# Mutating a minibinder against a Corallococcus methyltransferase

The target is a methylated-DNA-[protein]-cysteine S-methyltransferase family protein from Corallococcus.

Target sequence: MAAKKPAAKPLPFSDSVMKQVRSIPRGEVRSYAQVAIYAGRPGAARGVGRELKHLPGQATQVPWWRVIRSDGTLAPPVAHEQARRLRAEGVTVDERGQVFRVVVKKDG

Starting binder sequence: SMTYEEAMDILDERADKLLSEEDADKVQDEYHRLYYAGGKPEDLVEIGLAEIERLAKERAARQ

Here is the predicted structure of the unmutated complex.
């Protein structure tokens, strides 16, 4: 009965990021900074963005669109597609000019 | 003309060489904010590069 399992090595940052992003429920969002913290590298929000930009060919299985900037805005290169996917999940995305911003709805 | 992403890549490359992650994040956030305020990538990359150099000098002076 001896499951003498050696101590698990920490996941590489990329794998940790993907794990955390996959855990975001449909209709919810997290910031890049939050994902970085949960992936074990506080302060690595830019690194999270880079990992999501270079997703492998399974990009549709990693819900990258649920990750937003801390101020609620979407990154311009992906903003239209991201907004489309978020809206399909019931997330309100306000669009004023070129600015896309997720609206957190607490009282509704 | 220069795209949002082309300018950001230039800034990220320079900041990675000279700044802490915290300061590099601040430069990226400011670029993003200024872009959404109507700034053109060409202008913003110049502003950002100057800020990177300023922060790098401040960091070196503290050492």
């Amino acid at each position: 009965m001896a499951a003498k399992k050696p101590a698990a090595k920490p996941l590489p940052f990329s794998d940790s990021v993907m794990k955390q992003v996959r855990s975001i429920p449909r209709g919810e969002v997290r910031s890049y900074a939050q994902v970085a913290i949960y992936a074990g590298r506080p302060g690595a929000a830019r690194g999270v963005g880079r990992e999501l930009k270079h997703l492998p060919g399974q990009a549709t299985q990693v819900p990258w669109w649920r990750v937003i900037r801390s101020d609620g805005t979407l990154a311009p290169p992906v903003a239209h597609e991201q907004a489309r996917r978020l809206r399909a999940e019931g997330v309100t995305v306000d669009e004023r000019g070129q600015v896309f911003r997720v609206v957190v709805k607490k009282d509704g | 003309s220069m795209t949002y992403e082309e300018a950001m890549d230039i800034l990220d490359e320079r900041a990675d060489k000279l700044l802490s992650e915290e300061d590099a994040d601040k430069v990226q956030d400011e670029y993003h904010r200024l872009y959404y305020a109507g700034g053109k990538p060409e202008d913003l990359v110049e502003i950002g590069l100057a800020e990177i150099e300023r922060l790098a000098k401040e960091r070196a002076a503290r050492q």

All structures and binding effects described here are computed predictions, not experimental measurements.

## Q28M

The starting binder is the first template, meaning the best design so far, on which each mutant is built. Methionine replaces its Gln28, in helix 2, exchanging a polar amide for a nonpolar thioether. The template has no reliable placement on the target, so Gln28 has no assignable contacts.

The mutation is predicted to be harmful and is not kept. The mutant cannot be placed reliably either, which leaves the loss without a structural explanation.

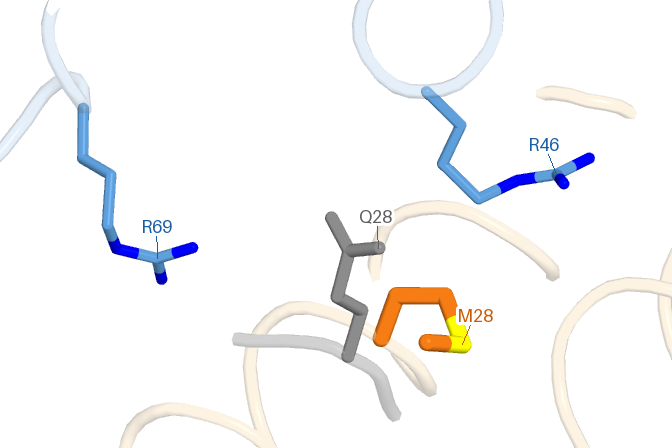
Binder mutation Q28M with target Arg46 and Arg69, showing the old side chain in gray, the new one in orange and target residues in blue. In every panel, a dashed line is a polar contact in that particular model; only those that persist from model to model count as bonds in the text.

## D25N

Binder Asp25, also in helix 2 and likewise without assignable contacts, becomes asparagine. This preserves the shape of the side chain while removing its negative charge.

The modelled interface improves, and D25N becomes the template. The binder now takes up a defined position, with Asn25 hydrogen-bonded to the backbone of target Gly43. An amide can donate a hydrogen bond to a backbone carbonyl, whereas a charged carboxylate cannot, which may explain the preference.

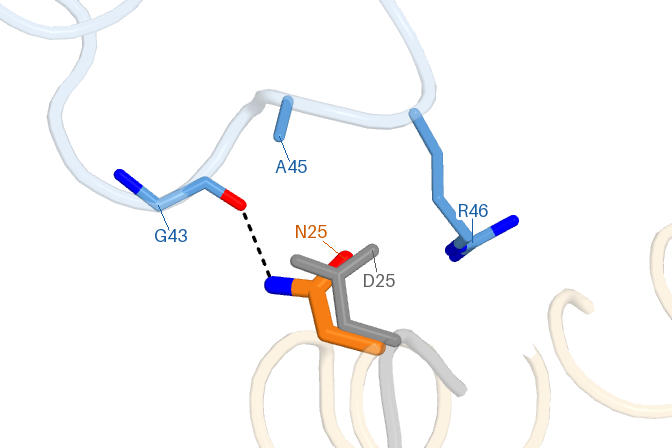
Binder mutation D25N with target Gly43, Ala45 and Arg46.

## Y36L

In helix 2, binder Tyr36 rests against target Thr73, Pro76 and Val99 and forms a hydrogen bond to the backbone of Leu74. This mutant has leucine in its place.

The result is a large predicted gain, making D25N+Y36L the template. Leu36 keeps the contacts with Thr73 and Val99 but gives up those with Leu74 and Pro76. The backbones of binder Leu36 and Tyr35 now both hydrogen-bond to target Gln98. Leucine plausibly fits this patch better than the long aromatic side chain, letting the main chain approach the target.

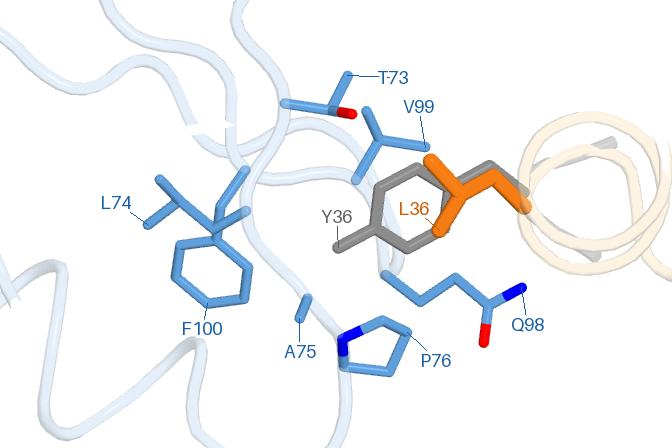
Binder mutation Y36L with target residues including Thr73, Leu74, Pro76, Gln98 and Val99.

## L36V

Binder Leu36, which touches target Thr73 and Val99 and bonds to Gln98 through its backbone, is shortened to valine.

This change is predicted to destabilize the complex greatly, so leucine stays. Val36 reaches only Val99, and the backbone bond from binder Tyr35 to Gln98 also disappears. New contacts from binder Asp12 and Asn25 to target Arg46 do not compensate. Together with tyrosine, valine suggests that the site selects for size and shape, with leucine long enough to span the patch without crowding it.

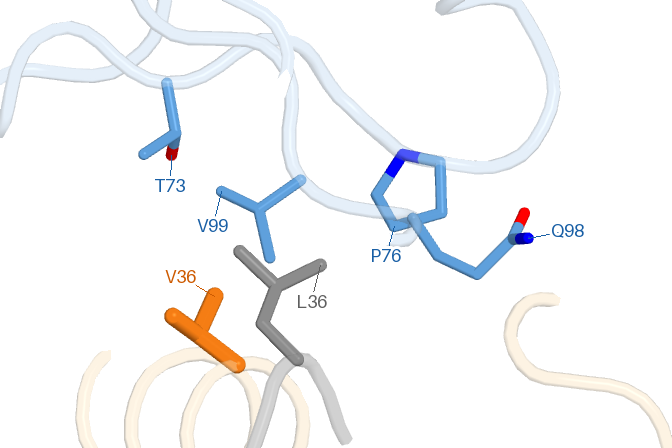
Binder mutation L36V with target Thr73, Pro76, Gln98 and Val99.

## Y4N

Binder Tyr4, in helix 1, lies against Pro76 and Pro77 in a target loop. It is changed to the smaller, polar asparagine.

The modelled interface deteriorates sharply, and the template keeps Tyr4. No dependable binding arrangement emerges for the mutant. Aromatic rings stack well against proline rings, and a short amide probably cannot supply an equivalent surface.

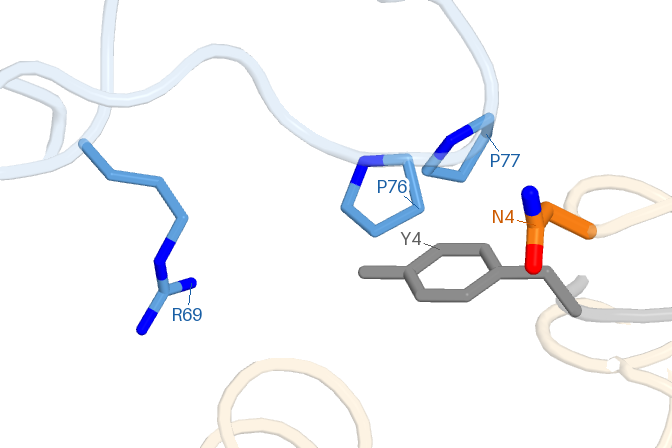
Binder mutation Y4N with target Arg69, Pro76 and Pro77.

## H32A

From helix 2, binder His32 hydrogen-bonds to target Arg69 and Thr73 while pressing against Arg69 and Pro76. Alanine trims this side chain to a methyl group.

A large predicted loss follows, and the mutant is set aside. Its position on the target is uncertain. Since alanine suits helices well, the likelier cause is removal of the imidazole ring, which provides both polar bonds and close packing.

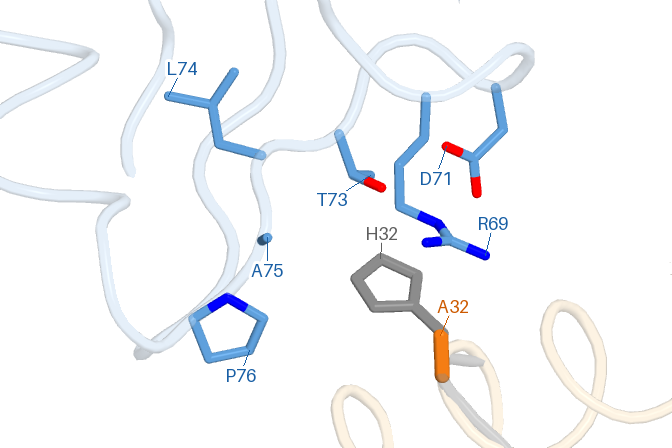
Binder mutation H32A, superimposed on the template's pose, with target residues including Arg69, Thr73 and Pro76.

## E21I

Binder Glu21, in helix 2, makes only glancing contact with target Pro42, Gly43 and Ala44. Isoleucine substitutes a branched hydrocarbon for its acidic side chain.

The mutation is predicted to be very harmful, and Glu21 is retained. The binder adopts a different pose, with Ile21 against target Arg50 and His54. Losing a negative charge near an arginine-rich surface, while adding a hydrophobic group, may favor this poorer arrangement.

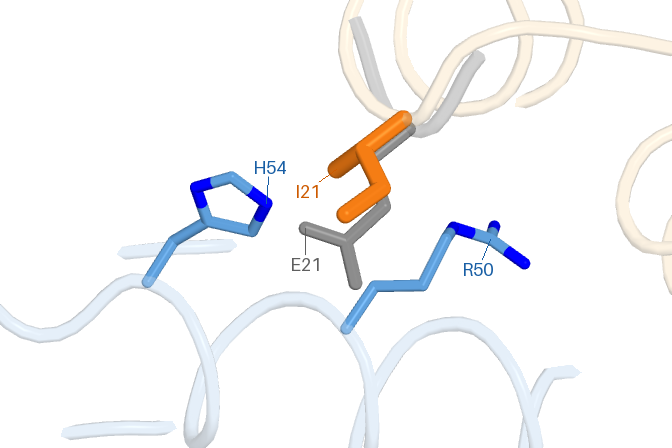
Binder mutation E21I with target Arg50 and His54, the old binder superimposed on the new pose.

## H32D

Aspartate now replaces binder His32, the neighbor of target Arg69, Thr73 and Pro76. In principle, a carboxylate could pair with the arginine.

The complex is predicted to be strongly destabilized, leaving the template unchanged. The mutant has no well-defined docking position, so no such pairing can be established. Hydrogen-bonding capacity and a complementary charge seem insufficient without the ring.

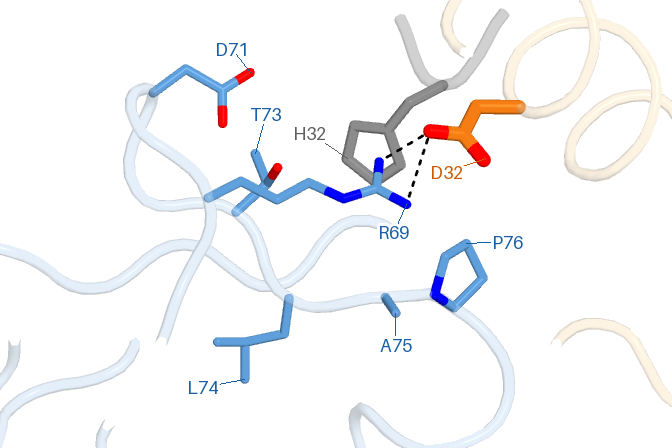
Binder mutation H32D with target residues including Arg69, Asp71, Thr73 and Pro76.

## H32E

Glutamate offers the same charge with a longer reach, again replacing binder His32 and its contacts with target Arg69, Thr73 and Pro76.

Here too the predicted loss is large, and histidine stays. The mutant's placement is unreliable. Nearby target Asp71 might repel either acid, but that would not account for alanine. The simplest inference covering all three substitutions is that the site needs the shape and bonding pattern of histidine.

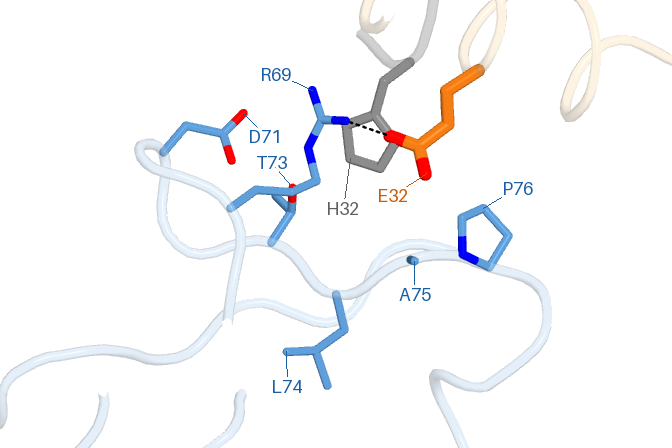
Binder mutation H32E with target residues including Arg69, Asp71, Thr73 and Pro76.

## Y4S

Serine takes the place of binder Tyr4, retaining a hydroxyl group but removing the ring that meets target Pro76 and Pro77.

The modelled interface deteriorates severely, and the mutation is dropped. As with asparagine, the binder finds no settled position. Serine is presumably too small to cover the prolines.

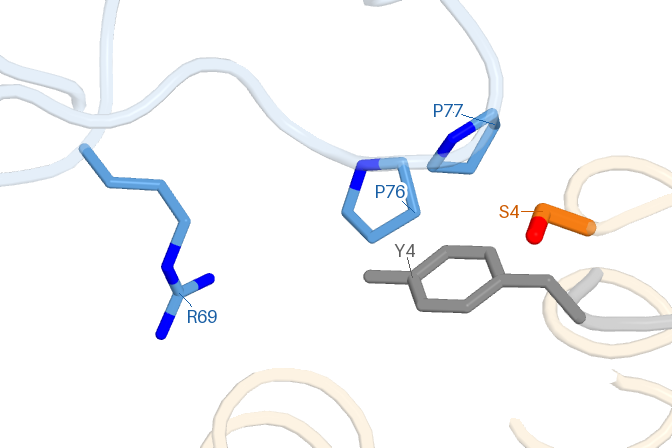
Binder mutation Y4S with target Arg69, Pro76 and Pro77.

## G38S

Binder Gly38 sits in the loop after helix 2 and just grazes target Gln98. Serine adds a small polar side chain there.

The addition is predicted to be very harmful, so glycine remains. Ser38 makes the same marginal contact, and the contacts therefore do not explain the result. One possibility is that the turn requires backbone angles that glycine adopts more easily than other residues.

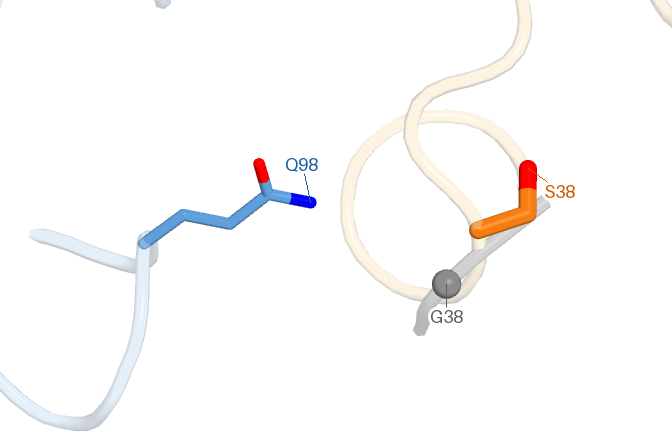
Binder mutation G38S with target Gln98.

## D29K

Binder Asp29, in helix 2, forms a salt bridge with target Arg69. Lysine reverses its charge.

The reversal brings a large predicted loss and is not carried forward. The mutant cannot be positioned with confidence. Most likely, an attraction to Arg69 has become a repulsion between positive groups.

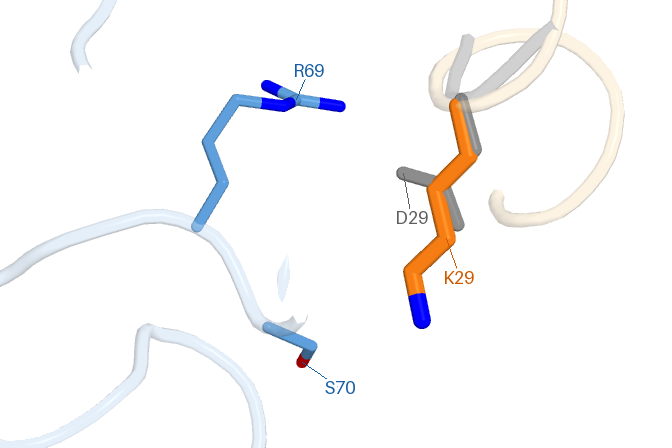
Binder mutation D29K, superimposed on the template's pose, with target Arg69 and Ser70.

## Y4R

Arginine, which is long and ends in a flat charged group, replaces binder Tyr4 beside target Pro76 and Pro77.

This mutation is predicted to destabilize the complex severely, and tyrosine is kept. No trustworthy pose results. With asparagine, serine and arginine all faring poorly, the prolines appear to call for an aromatic face, which length alone cannot replace.

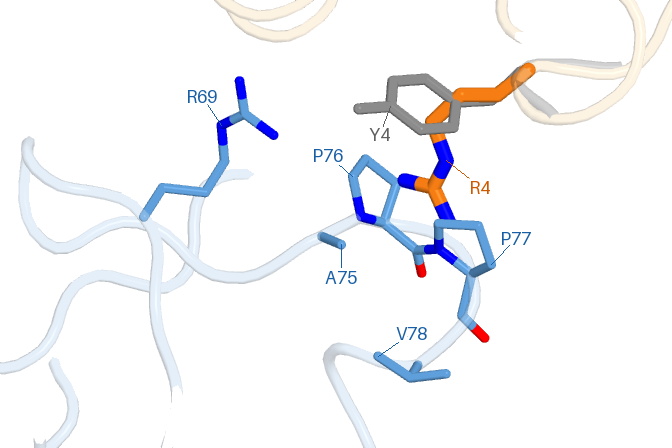
Binder mutation Y4R, superimposed on the template's pose, with target residues including Arg69, Pro76 and Pro77.

## Q28M on D25N+Y36L

Methionine again replaces binder Gln28, this time in a template where the glutamine leans against target Arg46.

The predicted loss is large, and Gln28 stays. Met28 still touches Arg46, and binder Asp12 gains a salt bridge with target Arg50. However, binder Tyr35 and Leu36 lose their backbone hydrogen bonds to target Gln98. The mutation may shift the binder enough to loosen the end of helix 2 while preserving the local contact.

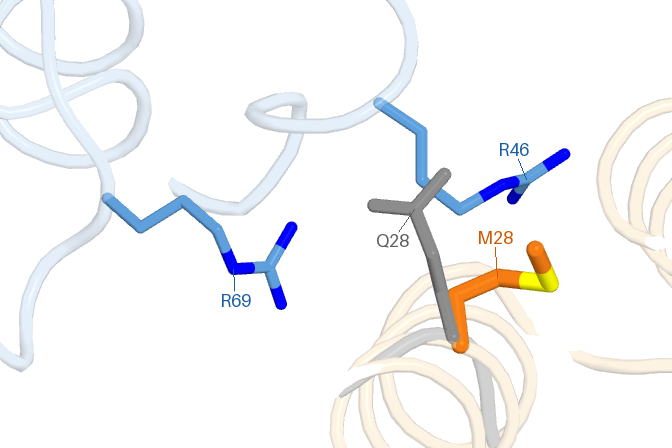
Binder mutation Q28M with target Arg46 and Arg69.

## E5F

Binder Glu5, in helix 1, lies along target Lys53 and forms a salt bridge with it. Phenylalanine exchanges the charge for an aromatic ring.

The mutation is predicted to stabilize the complex, and the template becomes E5F+D25N+Y36L. Phe5 contacts both Lys53 and target Pro77. Elsewhere, binder Tyr4 reaches target Ala75, binder Leu36 meets target Pro76, and binder Gln28 hydrogen-bonds to target Arg69. Binder His32 loses its hydrogen bond to Arg69 and its contact with Pro76. Broader nonpolar coverage of the proline loop appears to outweigh these losses and that of the salt bridge.

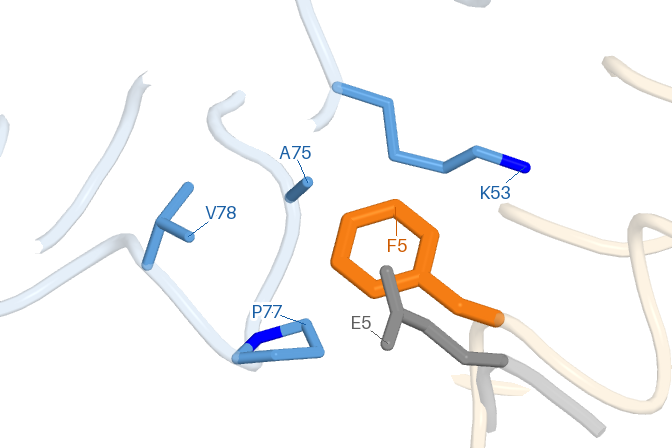
Binder mutation E5F with target Lys53, Ala75, Pro77 and Val78.

## Y35M

Binder Tyr35, in helix 2, sits against target Pro76. Methionine offers a flexible, nonpolar side chain in its place.

The modelled interface deteriorates greatly, so the template retains Tyr35. The mutant lacks a convincing bound position. As at position 4, a rigid ring probably complements proline better than a flexible chain does.

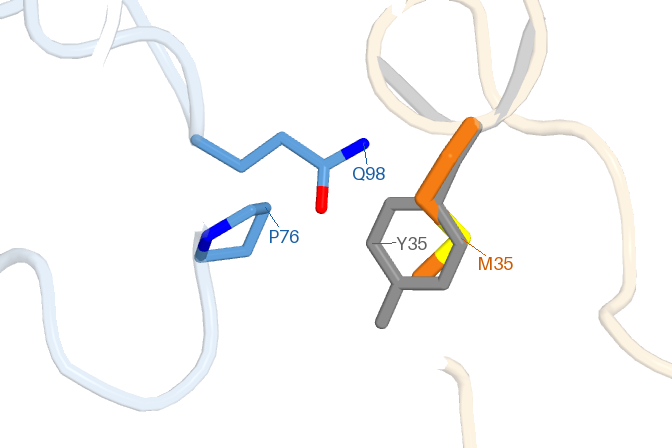
Binder mutation Y35M, superimposed on the template's pose, with target Pro76 and Gln98.

## The resulting design and the target's preferences

The best design is E5F+D25N+Y36L, which shows a large predicted gain over the start and has a confidently modelled interface.

Final binder sequence: SMTYFEAMDILDERADKLLSEEDANKVQDEYHRLYLAGGKPEDLVEIGLAEIERLAKERAARQ

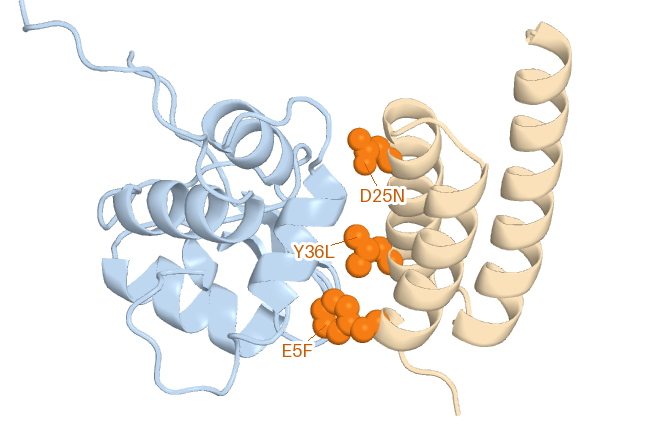
The final complex, with the target in pale blue, the binder in pale orange and the side chains changed by E5F+D25N+Y36L as orange spheres.

The predictions favor a binder that covers the target's Pro76 and Pro77 loop with aromatic rings, supplied here by Tyr4, Phe5 and Tyr35. At binder position 36, facing target Thr73, Pro76 and Val99, they prefer leucine to both the bulkier tyrosine and the shorter valine.

The target's basic residues are met largely by acids. Binder Asp9 pairs with target Lys53, binder Asp12 and Asp16 with target Arg46 and Arg50, binder Glu21 with Arg46, and binder Asp29 with target Arg69. Only Glu21 and Asp29 are tested by mutation, so the case for the others rests on the modelled structure.

Along the binder's helix 2, the predictions favor particular polar side chains: Asn25 for target Arg46 and the Gly43 backbone, Gln28 for target Arg46 and Arg69, and His32 for target Arg69 and Thr73. They disfavor removing the rings at binder positions 4, 32 and 35, as well as isoleucine at 21, aspartate at 25, methionine at 28, lysine at 29 and serine in place of the loop glycine at 38.